Editing a nanobody against a Mesorhizobium ABM domain-containing protein

Target, the ABM domain-containing protein from Mesorhizobium: MIGVLTFLRSQPDRLAQTIDALQNVIAPSLASPGCLAIQLHADPRDACRLMIYEQWLSKTDFDVNGALPQSQRFWQNRSDYLQEDIDIQFFELVADASREGAADIGPPAGNSQPIPRKQPPGRAEASEL

Starting nanobody, numbered sequentially along the chain: QVQLVESGGGSVQAGGSLRLSCAASGTTSFIENYGWFRQAPGKEREGVAALITLFNDTYYADSVKGRFTVSLDNAKNTVYLQMNSLKPEDTALYYCAAANRIRISPRIGQPFDYWGQGTQVTVSA

Predicted starting complex, target first:
Amino acid sequence: MIGVLTFLRSQPDRLAQTIDALQNVIAPSLASPGCLAIQLHADPRDACRLMIYEQWLSKTDFDVNGALPQSQRFWQNRSDYLQEDIDIQFFELVADASREGAADIGPPAGNSQPIPRKQPPGRAEASEL
Amino acid sequence: QVQLVESGGGSVQAGGSLRLSCAASGTTSFIENYGWFRQAPGKEREGVAALITLFNDTYYADSVKGRFTVSLDNAKNTVYLQMNSLKPEDTALYYCAAANRIRISPRIGQPFDYWGQGTQVTVSA
């Protein structure tokens, strides 16, 4: 089981078209064998900065979907919607604590806590590998 | 763990051709990107060419565009750099690189996880 993180940046005047193009590739991808989840997110400080989280049963299932015509067409046409910087990262599942059946769950039992304010890393922390 | 081994370097006269090979071994299923880099004495390492395996997209530095071609043989896990119309300025140590990540930027010098030892290319006037 794998997670996939994709970072994209829409062209400034193309956000609605970018989201539409992404949803048109996401819908058939969700129906593909081995796809468990696809979630599209936007940065609250810059709506053109997009993040996609995907879960797949295997790397092979992800690759098979990526080779389909609609995935290839999106990739080939990406300059119509996206800025050049694209980042796709792959992870293996180590532990799963996801909340199942959230649509039928009442108010969350757990509290949302404020994210602790991060101290900016010093230059010595830039040596993190 | 992925190991990369380059071969095919050597000496040629200007206008000549060479074909570099880079054989990947180990855990290759997550390799998403291959790159060729070069470093001339006293210069910084620079990107020459890159290939995204899933999309078969290729990228070239302006200095080699039209002369160099990157290709992949998936069955052998081997990436090639065909170098035609070689110039003395192409003299460098050539490195193969691979990544478990797809990253596109305006520059070829993308972060790579695995590097070969390099193969020398020398082009005499």
């Amino acid at each position: 089981m794998i997670g996939v993180l994709t970072f994209l940046r829409s062209q400034p005047d193309r956000l609605a078209q970018t989201i539409d193009a992404l949803q048109n590739v996401i819908a058939p991808s969700l129906a593909s064998p081995g796809c468990l989840a696809i979630q599209l997110h936007a940065d609250p400080r810059d709506a053109c900065r997009l993040m996609i989280y995907e879960q797949w049963l295997s790397k092979t299932d992800f690759d098979v979907n990526g080779a389909l015509p609609q995935s290839q067409r999106f990739w080939q046409n990406r300059s119509d919607y996206l800025q050049e910087d694209i980042d796709i990262q792959f992870f293996e599942l180590v532990a799963d604590a996801s909340r199942e059946g959230a649509a039928d769950i009442g108010p969350p039992a757990g509290n949302s806590q404020p994210i602790p304010r991060k101290q900016p890393p010093g230059r010595a922390e830039a040596s993190e590998l | 763990q992925v190991q990369l081994v380059e071969s095919g370097g050597g000496s040629v006269q200007a206008g000549g051709s060479l074909r570099l090979s880079c054989a990947a071994s180990g855990t290759t299923s997550f390799i998403e990107n291959y790159g060729w880099f070069r470093q001339a004495p006293g210069k910084e390492r620079e990107g020459v060419a890159a290939l995204i395996t899933l999309f078969n997209d290729t990228y070239y530095a302006d200095s080699v565009k039209g002369r160099f071609t990157v290709s992949l043989d998936n069955a052998k896990n081997t990436v090639y750099l065909q170098m035609n119309s070689l110039k003395p300025e192409d003299t460098a140590l050539y490195y193969c690189a691979a990544a478990n990540r797809i990253r596109i930027s305006p520059r070829i010098g993308q972060p790579f996880d695995y590097w070969g030892q390099g193969t020398q290319v020398t082009v005499s006037a």

All structures and effects on binding were predicted by computation, not measured.

Round 1. The binder received Phe55Tyr and Tyr59Pro in CDR2 and Ile104Gln in CDR3. Phe55 and Ile104 had rested against target Trp75, and Tyr59 had hydrogen-bonded to target Arg78. With these edits, the predicted hold on the target was about the same, and the starting sequence remained the working design. Pro59 lost the hydrogen bond, while Tyr55 stayed on Trp75. Gln104 lay against target Arg78 and Asp85 and preserved a backbone hydrogen bond to target Ile86. Gains and losses may have cancelled.

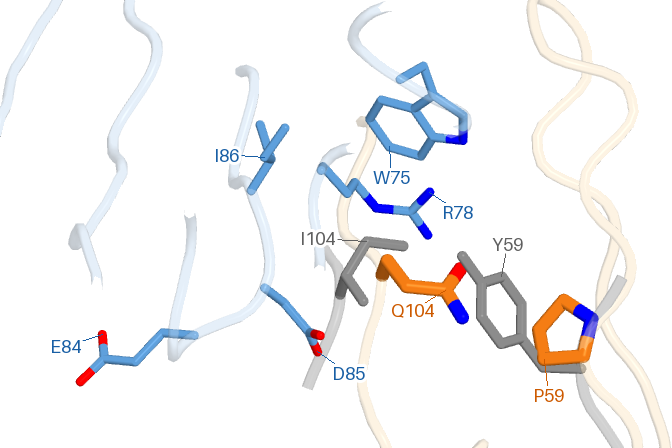
Ile104Gln and Tyr59Pro near target Trp75, Arg78 and Asp85, with old side chains gray, new ones orange and target residues blue. Dashes in these pictures mark polar contacts in a single prediction; only those that persist from model to model count as bonds in the text.

Round 2. Asp57Lys reversed a charge in CDR2. Asp57 had formed a salt bridge with target Arg78 and had both touched and hydrogen-bonded to target Trp75. The model indicated that the edit weakened the interface, and it was dropped. No reliable pose emerged, probably because lysine replaced attraction to Arg78 with repulsion.

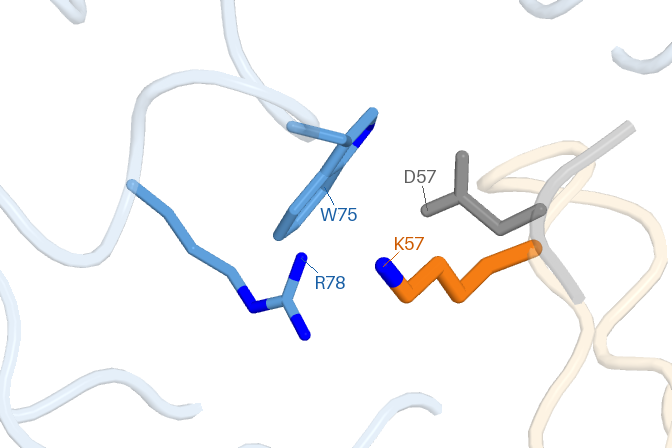
Asp57Lys beside target Trp75 and Arg78.

Round 3. Asp57Glu lengthened the same partner of target Trp75 and Arg78 by one carbon. The variant's affinity was estimated to be higher, and it became the working design. Glu57 retained all the aspartate's interactions, and binder Leu54 gained contact with target Phe62. The extra reach may have let the carboxylate meet its helical partners more comfortably.

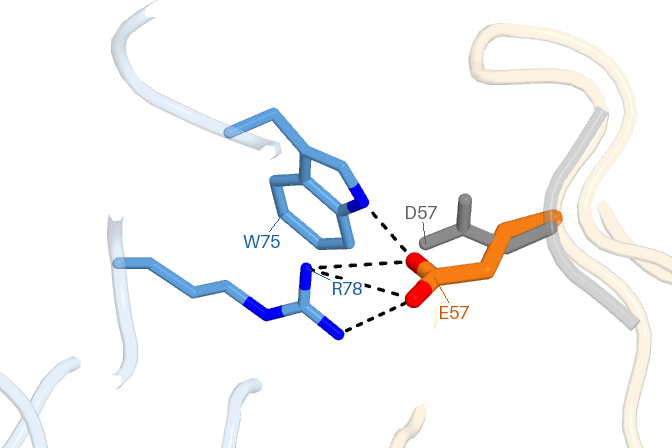
Asp57Glu beside target Trp75 and Arg78.

Round 4. Thr28Ile and Glu32Asp in CDR1 accompanied Ile104Thr and Ser105Asp in CDR3. Thr28 had no lasting contact, whereas Glu32 paired with target Lys59 and touched Phe90. Ile104 lay against target Trp75 and Ile86, and Ser105 grazed target Asp85. The prediction was an improvement on the working design, and all four edits were kept. Ile28 stayed clear, and Asp32 maintained the salt bridge. Thr104 gave up the backbone bond to Ile86 but hydrogen-bonded to Asp85, as did the backbone of Asp105. These bonds may have outweighed the new proximity of like charges, though no edit was isolated.

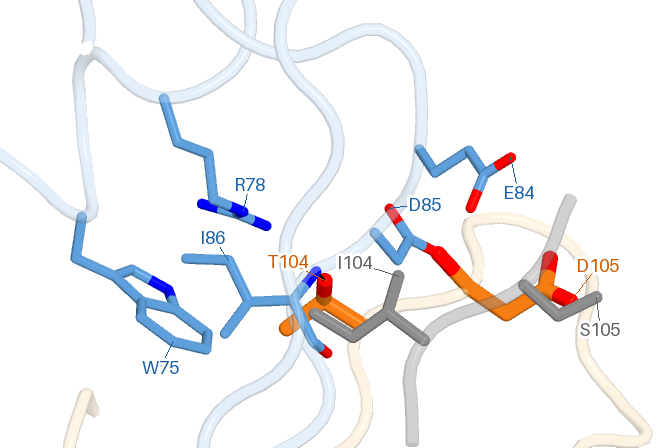
Ile104Thr and Ser105Asp near target Trp75, Asp85 and Ile86.

Round 5. The edits were Phe30Ser, Asp32Asn and Thr104Val. Phe30 had touched target Ile2, Lys59, Phe90 and Glu92. Asp32 paired with target Lys59 but sat near its acidic neighbor Asp63, and Thr104 bonded to target Asp85. With these edits, the predicted hold tightened, and all three were carried forward. Ser30 made no lasting contact, Asn32 hydrogen-bonded to Lys59, and Val104 rested on target Trp75 and Asp85. Binder Ser29 gained a backbone bond to Lys59, and binder Asn100 met Phe90. Relief of repulsion from Asp63 may have contributed.

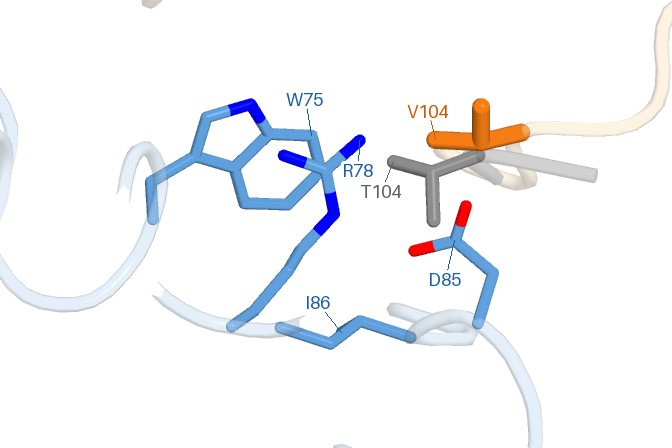
Thr104Val near target Trp75 and Asp85.

Round 6. Arg101Tyr replaced a CDR3 residue that formed a salt bridge with Asp87 and touched Gln89, both on a target strand. The model indicated a greatly weakened interface, and the edit was rejected. No dependable pose was found. Neutral tyrosine could not supply the charge pair, suggesting that this pair anchored the loop.

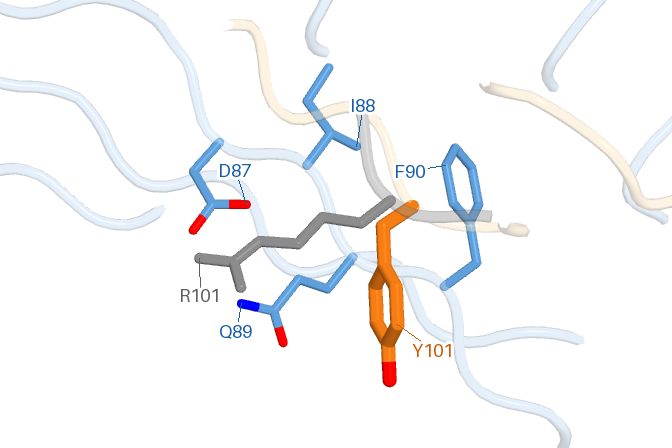
Arg101Tyr beside target Asp87 and Gln89.

Round 7. Leu54Ile, Asn100Arg and Ile102Tyr were combined. Leu54 had touched target Asp63 and Gly66 and made a backbone bond to Gln72. Asn100 and Ile102 touched target Phe90, and Ile102 also lay on target Ile88, bonding backbone to backbone. Affinity was estimated to be far lower than that of the working design, which stood. The pose was uncertain, but the larger CDR3 side chains may have crowded the strand.

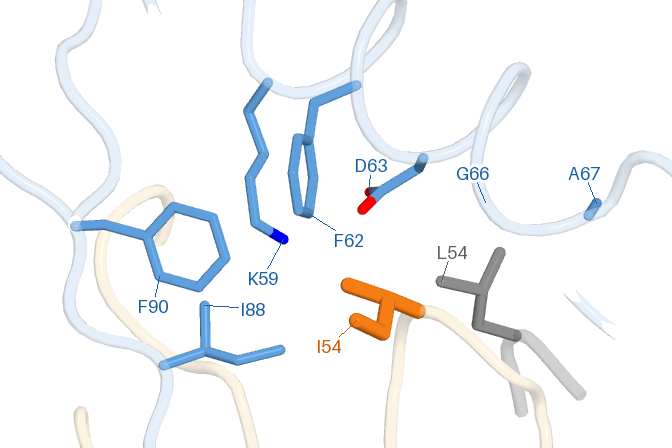
Leu54Ile near target Phe62, Asp63 and Gly66.

Round 8. Leu54Pro, Asn100Phe and Val104Thr altered residues that touched, respectively, the target's Asp63 and Gly66, its Phe90, and its Trp75 and Asp85. The prediction was a large regression, and the edits were discarded. The binder shifted, with Pro54 meeting target Phe62 and Phe100 only brushing Phe90. Thr104 bonded to Asp85, as it had in an earlier working design, so the other two edits seemed likelier causes.

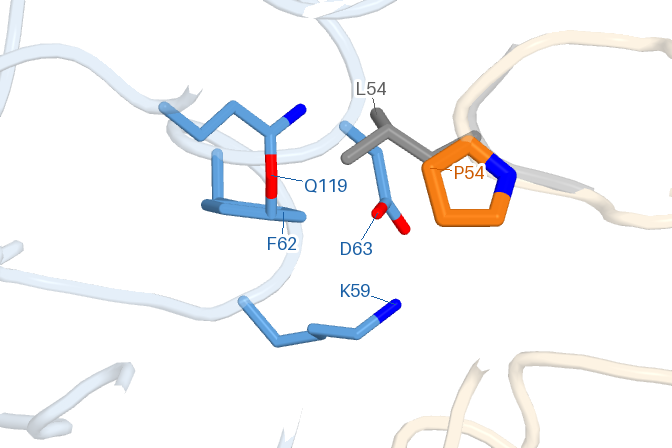
Leu54Pro near target Phe62 and Asp63, with the old binder laid onto the new pose.

Round 9. Asn32Asp, Asn100Val and Val104Thr came next. Both asparagines had touched target Phe90, Asn32 also bonded to target Lys59, and Val104 lay on target Trp75 and Asp85. With these edits, the predicted hold loosened sharply, and none was kept. No convincing pose remained. Asp32 and Thr104 had been tolerated together in round 4, which cast suspicion on Val100, although the background differed.

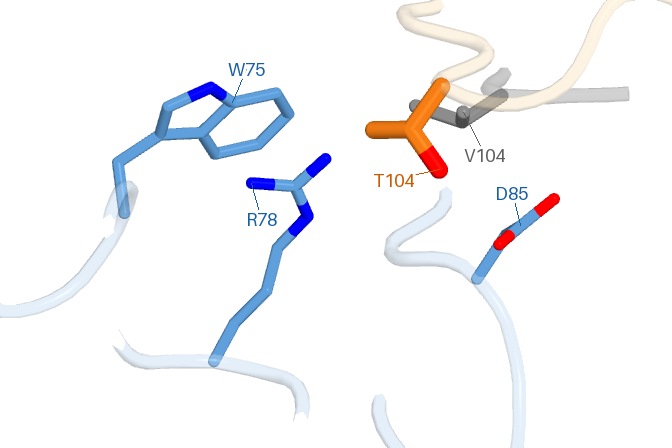
Val104Thr near target Trp75 and Asp85.

Round 10. Asn32Leu, Leu54Val, Asn100Tyr and Arg101His changed the binder's partners for target Lys59, Gly66, Phe90 and Asp87, respectively. The model indicated a much weaker interface, and the working design stayed. The binder could not be placed reliably. Leucine lacked a side-chain hydrogen-bonding group and histidine is mostly neutral, so two polar links were probably lost at once.

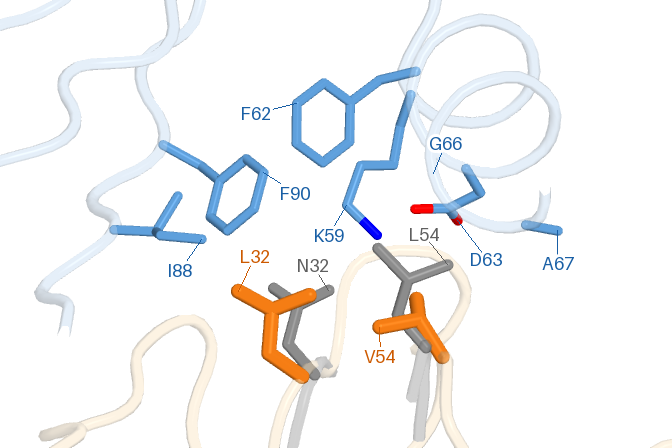
Leu54Val and Asn32Leu near target Lys59, Asp63 and Phe90, with the variant laid onto the earlier pose.

Round 11. The edits were Ser29Gln, Tyr59Glu, Asn100Phe and Val104Lys. Ser29 had bonded through its backbone to target Lys59, and binder Tyr59 grazed target Arg78. Asn100 touched target Phe90, and Val104 touched target Trp75 and Asp85. Affinity was estimated to be much lower, and the variant was set aside. Gln29 lost the bond, Glu59 found no partner, and Phe100 scarcely met Phe90. Lys104 left Trp75 and brought positive charge near Arg78, a plausible added penalty.

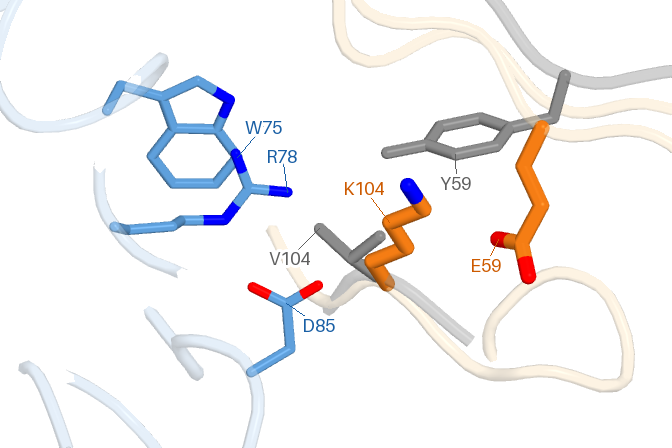
Val104Lys and Tyr59Glu near target Trp75, Arg78 and Asp85.

Round 12. Ile52Val, Phe55Tyr and Tyr59Asn in CDR2 joined Arg103Lys in CDR3. Ile52 and Phe55 had rested on target Trp75, Tyr59 grazed target Arg78, and Arg103 lay against target Asp87. The prediction was an improvement, and this became the working design. Tyr55 touched both Trp75 and target Gln72, but Val52 and Asn59 had no lasting contacts, and Lys103 only skimmed the target. The contacts did not readily explain the gain.

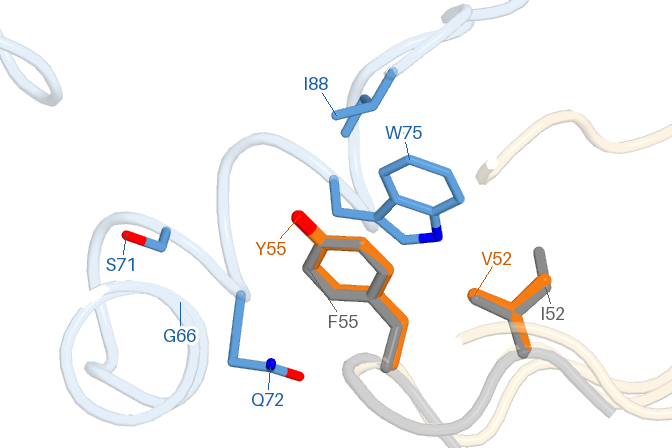
Phe55Tyr and Ile52Val near target Gln72 and Trp75.

Round 13. Ser29Tyr, Glu57Ala and Val104Ile replaced the binder's partners for target Lys59, for Trp75 and Arg78, and for Trp75, respectively. With these edits, the predicted hold loosened greatly, and they were dropped. Tyr29 hydrogen-bonded to target Glu92, and Ile104 made backbone bonds to target Asp85 and Ile86, but Ala57 lost every contact. The new interactions apparently could not compensate, with the missing carboxylate the likeliest cost.

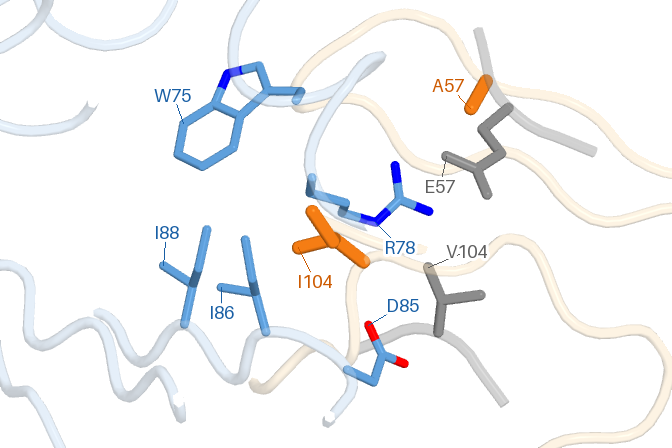
Val104Ile and Glu57Ala near target Trp75, Arg78 and Ile86.

Round 14. Glu57Val, Arg101Gln, Lys103His and Val104Trp were made together. Glu57 and Arg101 had paired with target Arg78 and Asp87, Lys103 skimmed target Ile86 and Asp87, and Val104 touched target Trp75. The model indicated a severely weakened interface, and the variant was rejected. No trustworthy pose emerged, plausibly because both salt bridges were removed.

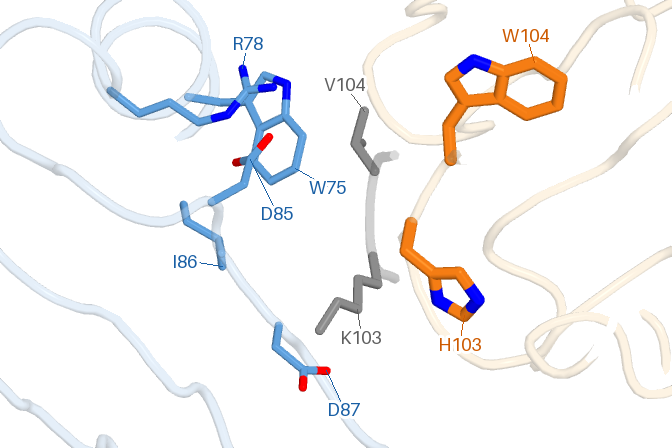
Val104Trp and Lys103His near target Trp75, Ile86 and Asp87, with the variant laid onto the earlier pose.

Round 15. The edits were Ser29Asn, Tyr55Phe, Glu57Asp and Val104Phe. Ser29 had bonded to target Lys59, while the other three residues surrounded target Trp75. Affinity was estimated to be lower than that of the working design, which was retained. Phe55 and Asp57 kept their predecessors' contacts, but Asn29 lost the backbone bond and Phe104 left Trp75 for target Asp85. Those losses, and the shorter acid disfavored in round 3, could each have contributed.

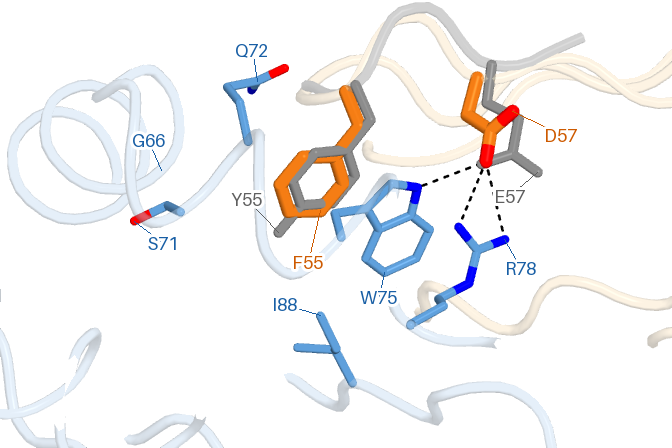
Tyr55Phe and Glu57Asp beside target Gln72, Trp75 and Arg78.

Round 16. Leu54Arg, Tyr55Gln, Arg101Pro and Ile102Leu changed two pairs of neighbors. The CDR2 pair had covered target Asp63, Gly66, Gln72 and Trp75, and the CDR3 pair ran along the target strand from Asp87 to Phe90. The prediction was a large regression, and nothing was carried forward. The pose was unresolved. Proline removed the charge facing Asp87 and may also have distorted the backbone pairing with target Ile88.

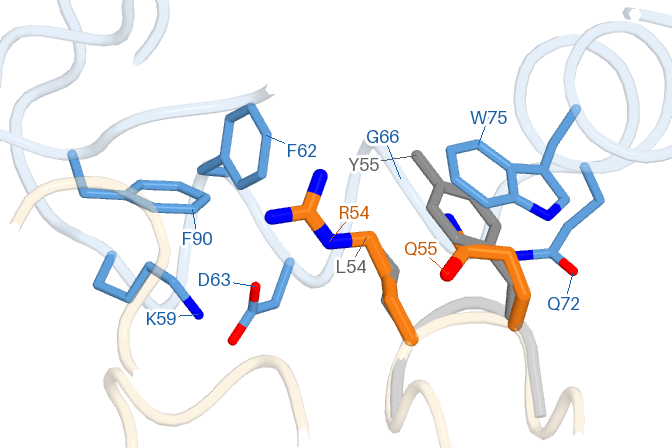
Leu54Arg and Tyr55Gln near target Asp63, Gln72 and Trp75, with the variant laid onto the earlier pose.

Round 17. Tyr55Leu, Glu57Arg, Asn100Gln and Ile102Phe were combined. Tyr55, Glu57 and Ile102 had all touched target Trp75, Glu57 paired with target Arg78, and Asn100 and Ile102 met target Phe90. With these edits, the predicted hold loosened markedly, and they were discarded. No reliable pose was obtained. As in round 2, a positive residue facing Arg78 was a likely cause, though here it was not isolated.

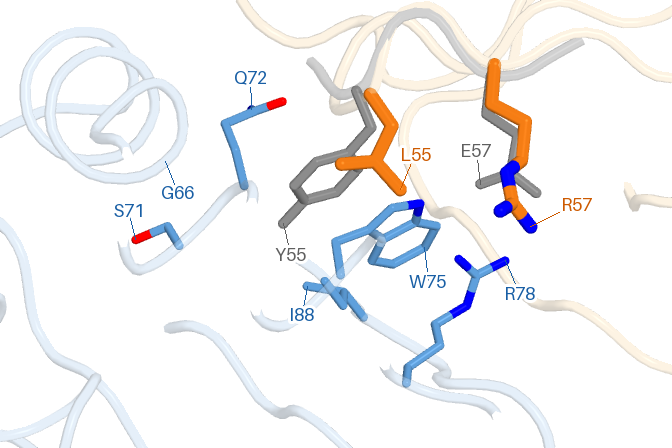
Tyr55Leu and Glu57Arg near target Trp75 and Arg78, with the variant laid onto the earlier pose.

The best design was that of round 12, which accumulated the edits kept in rounds 3, 4, 5 and 12. It had a confidently modelled interface and was predicted to bind far better than the start.

Final nanobody: QVQLVESGGGSVQAGGSLRLSCAASGTISSINNYGWFRQAPGKEREGVAALVTLYNETNYADSVKGRFTVSLDNAKNTVYLQMNSLKPEDTALYYCAAANRIKVDPRIGQPFDYWGQGTQVTVSA

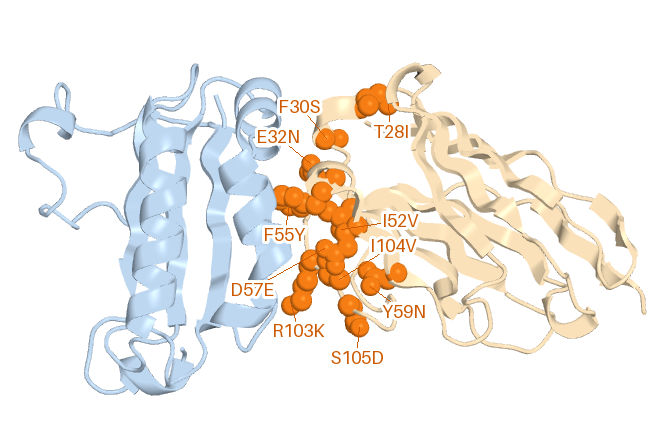
The final complex, with the target pale blue, the binder pale orange and side chains differing from the start as orange spheres.

The predictions favored two complementary charges, each supported by single edits: an acid at binder position 57, preferably glutamate, facing target Trp75 and Arg78, and arginine at 101 facing target Asp87. Around Trp75 they favored an aromatic residue at binder position 55 and a compact one such as valine at 104. Binder Leu54 suited the helical surface at target Gly66, and Ile102 suited the strand at target Ile88. Binder Ser29 and Asn32 provided hydrogen bonds to target Lys59, and Asn100 rested on target Phe90. Every variant that replaced Leu54, Asn100 or Ile102 fared much worse, though always with other edits present. The predictions argued against positive charge near target Arg78, loss of either salt bridge and, more tentatively, bulky side chains at binder positions 100, 102 and 104.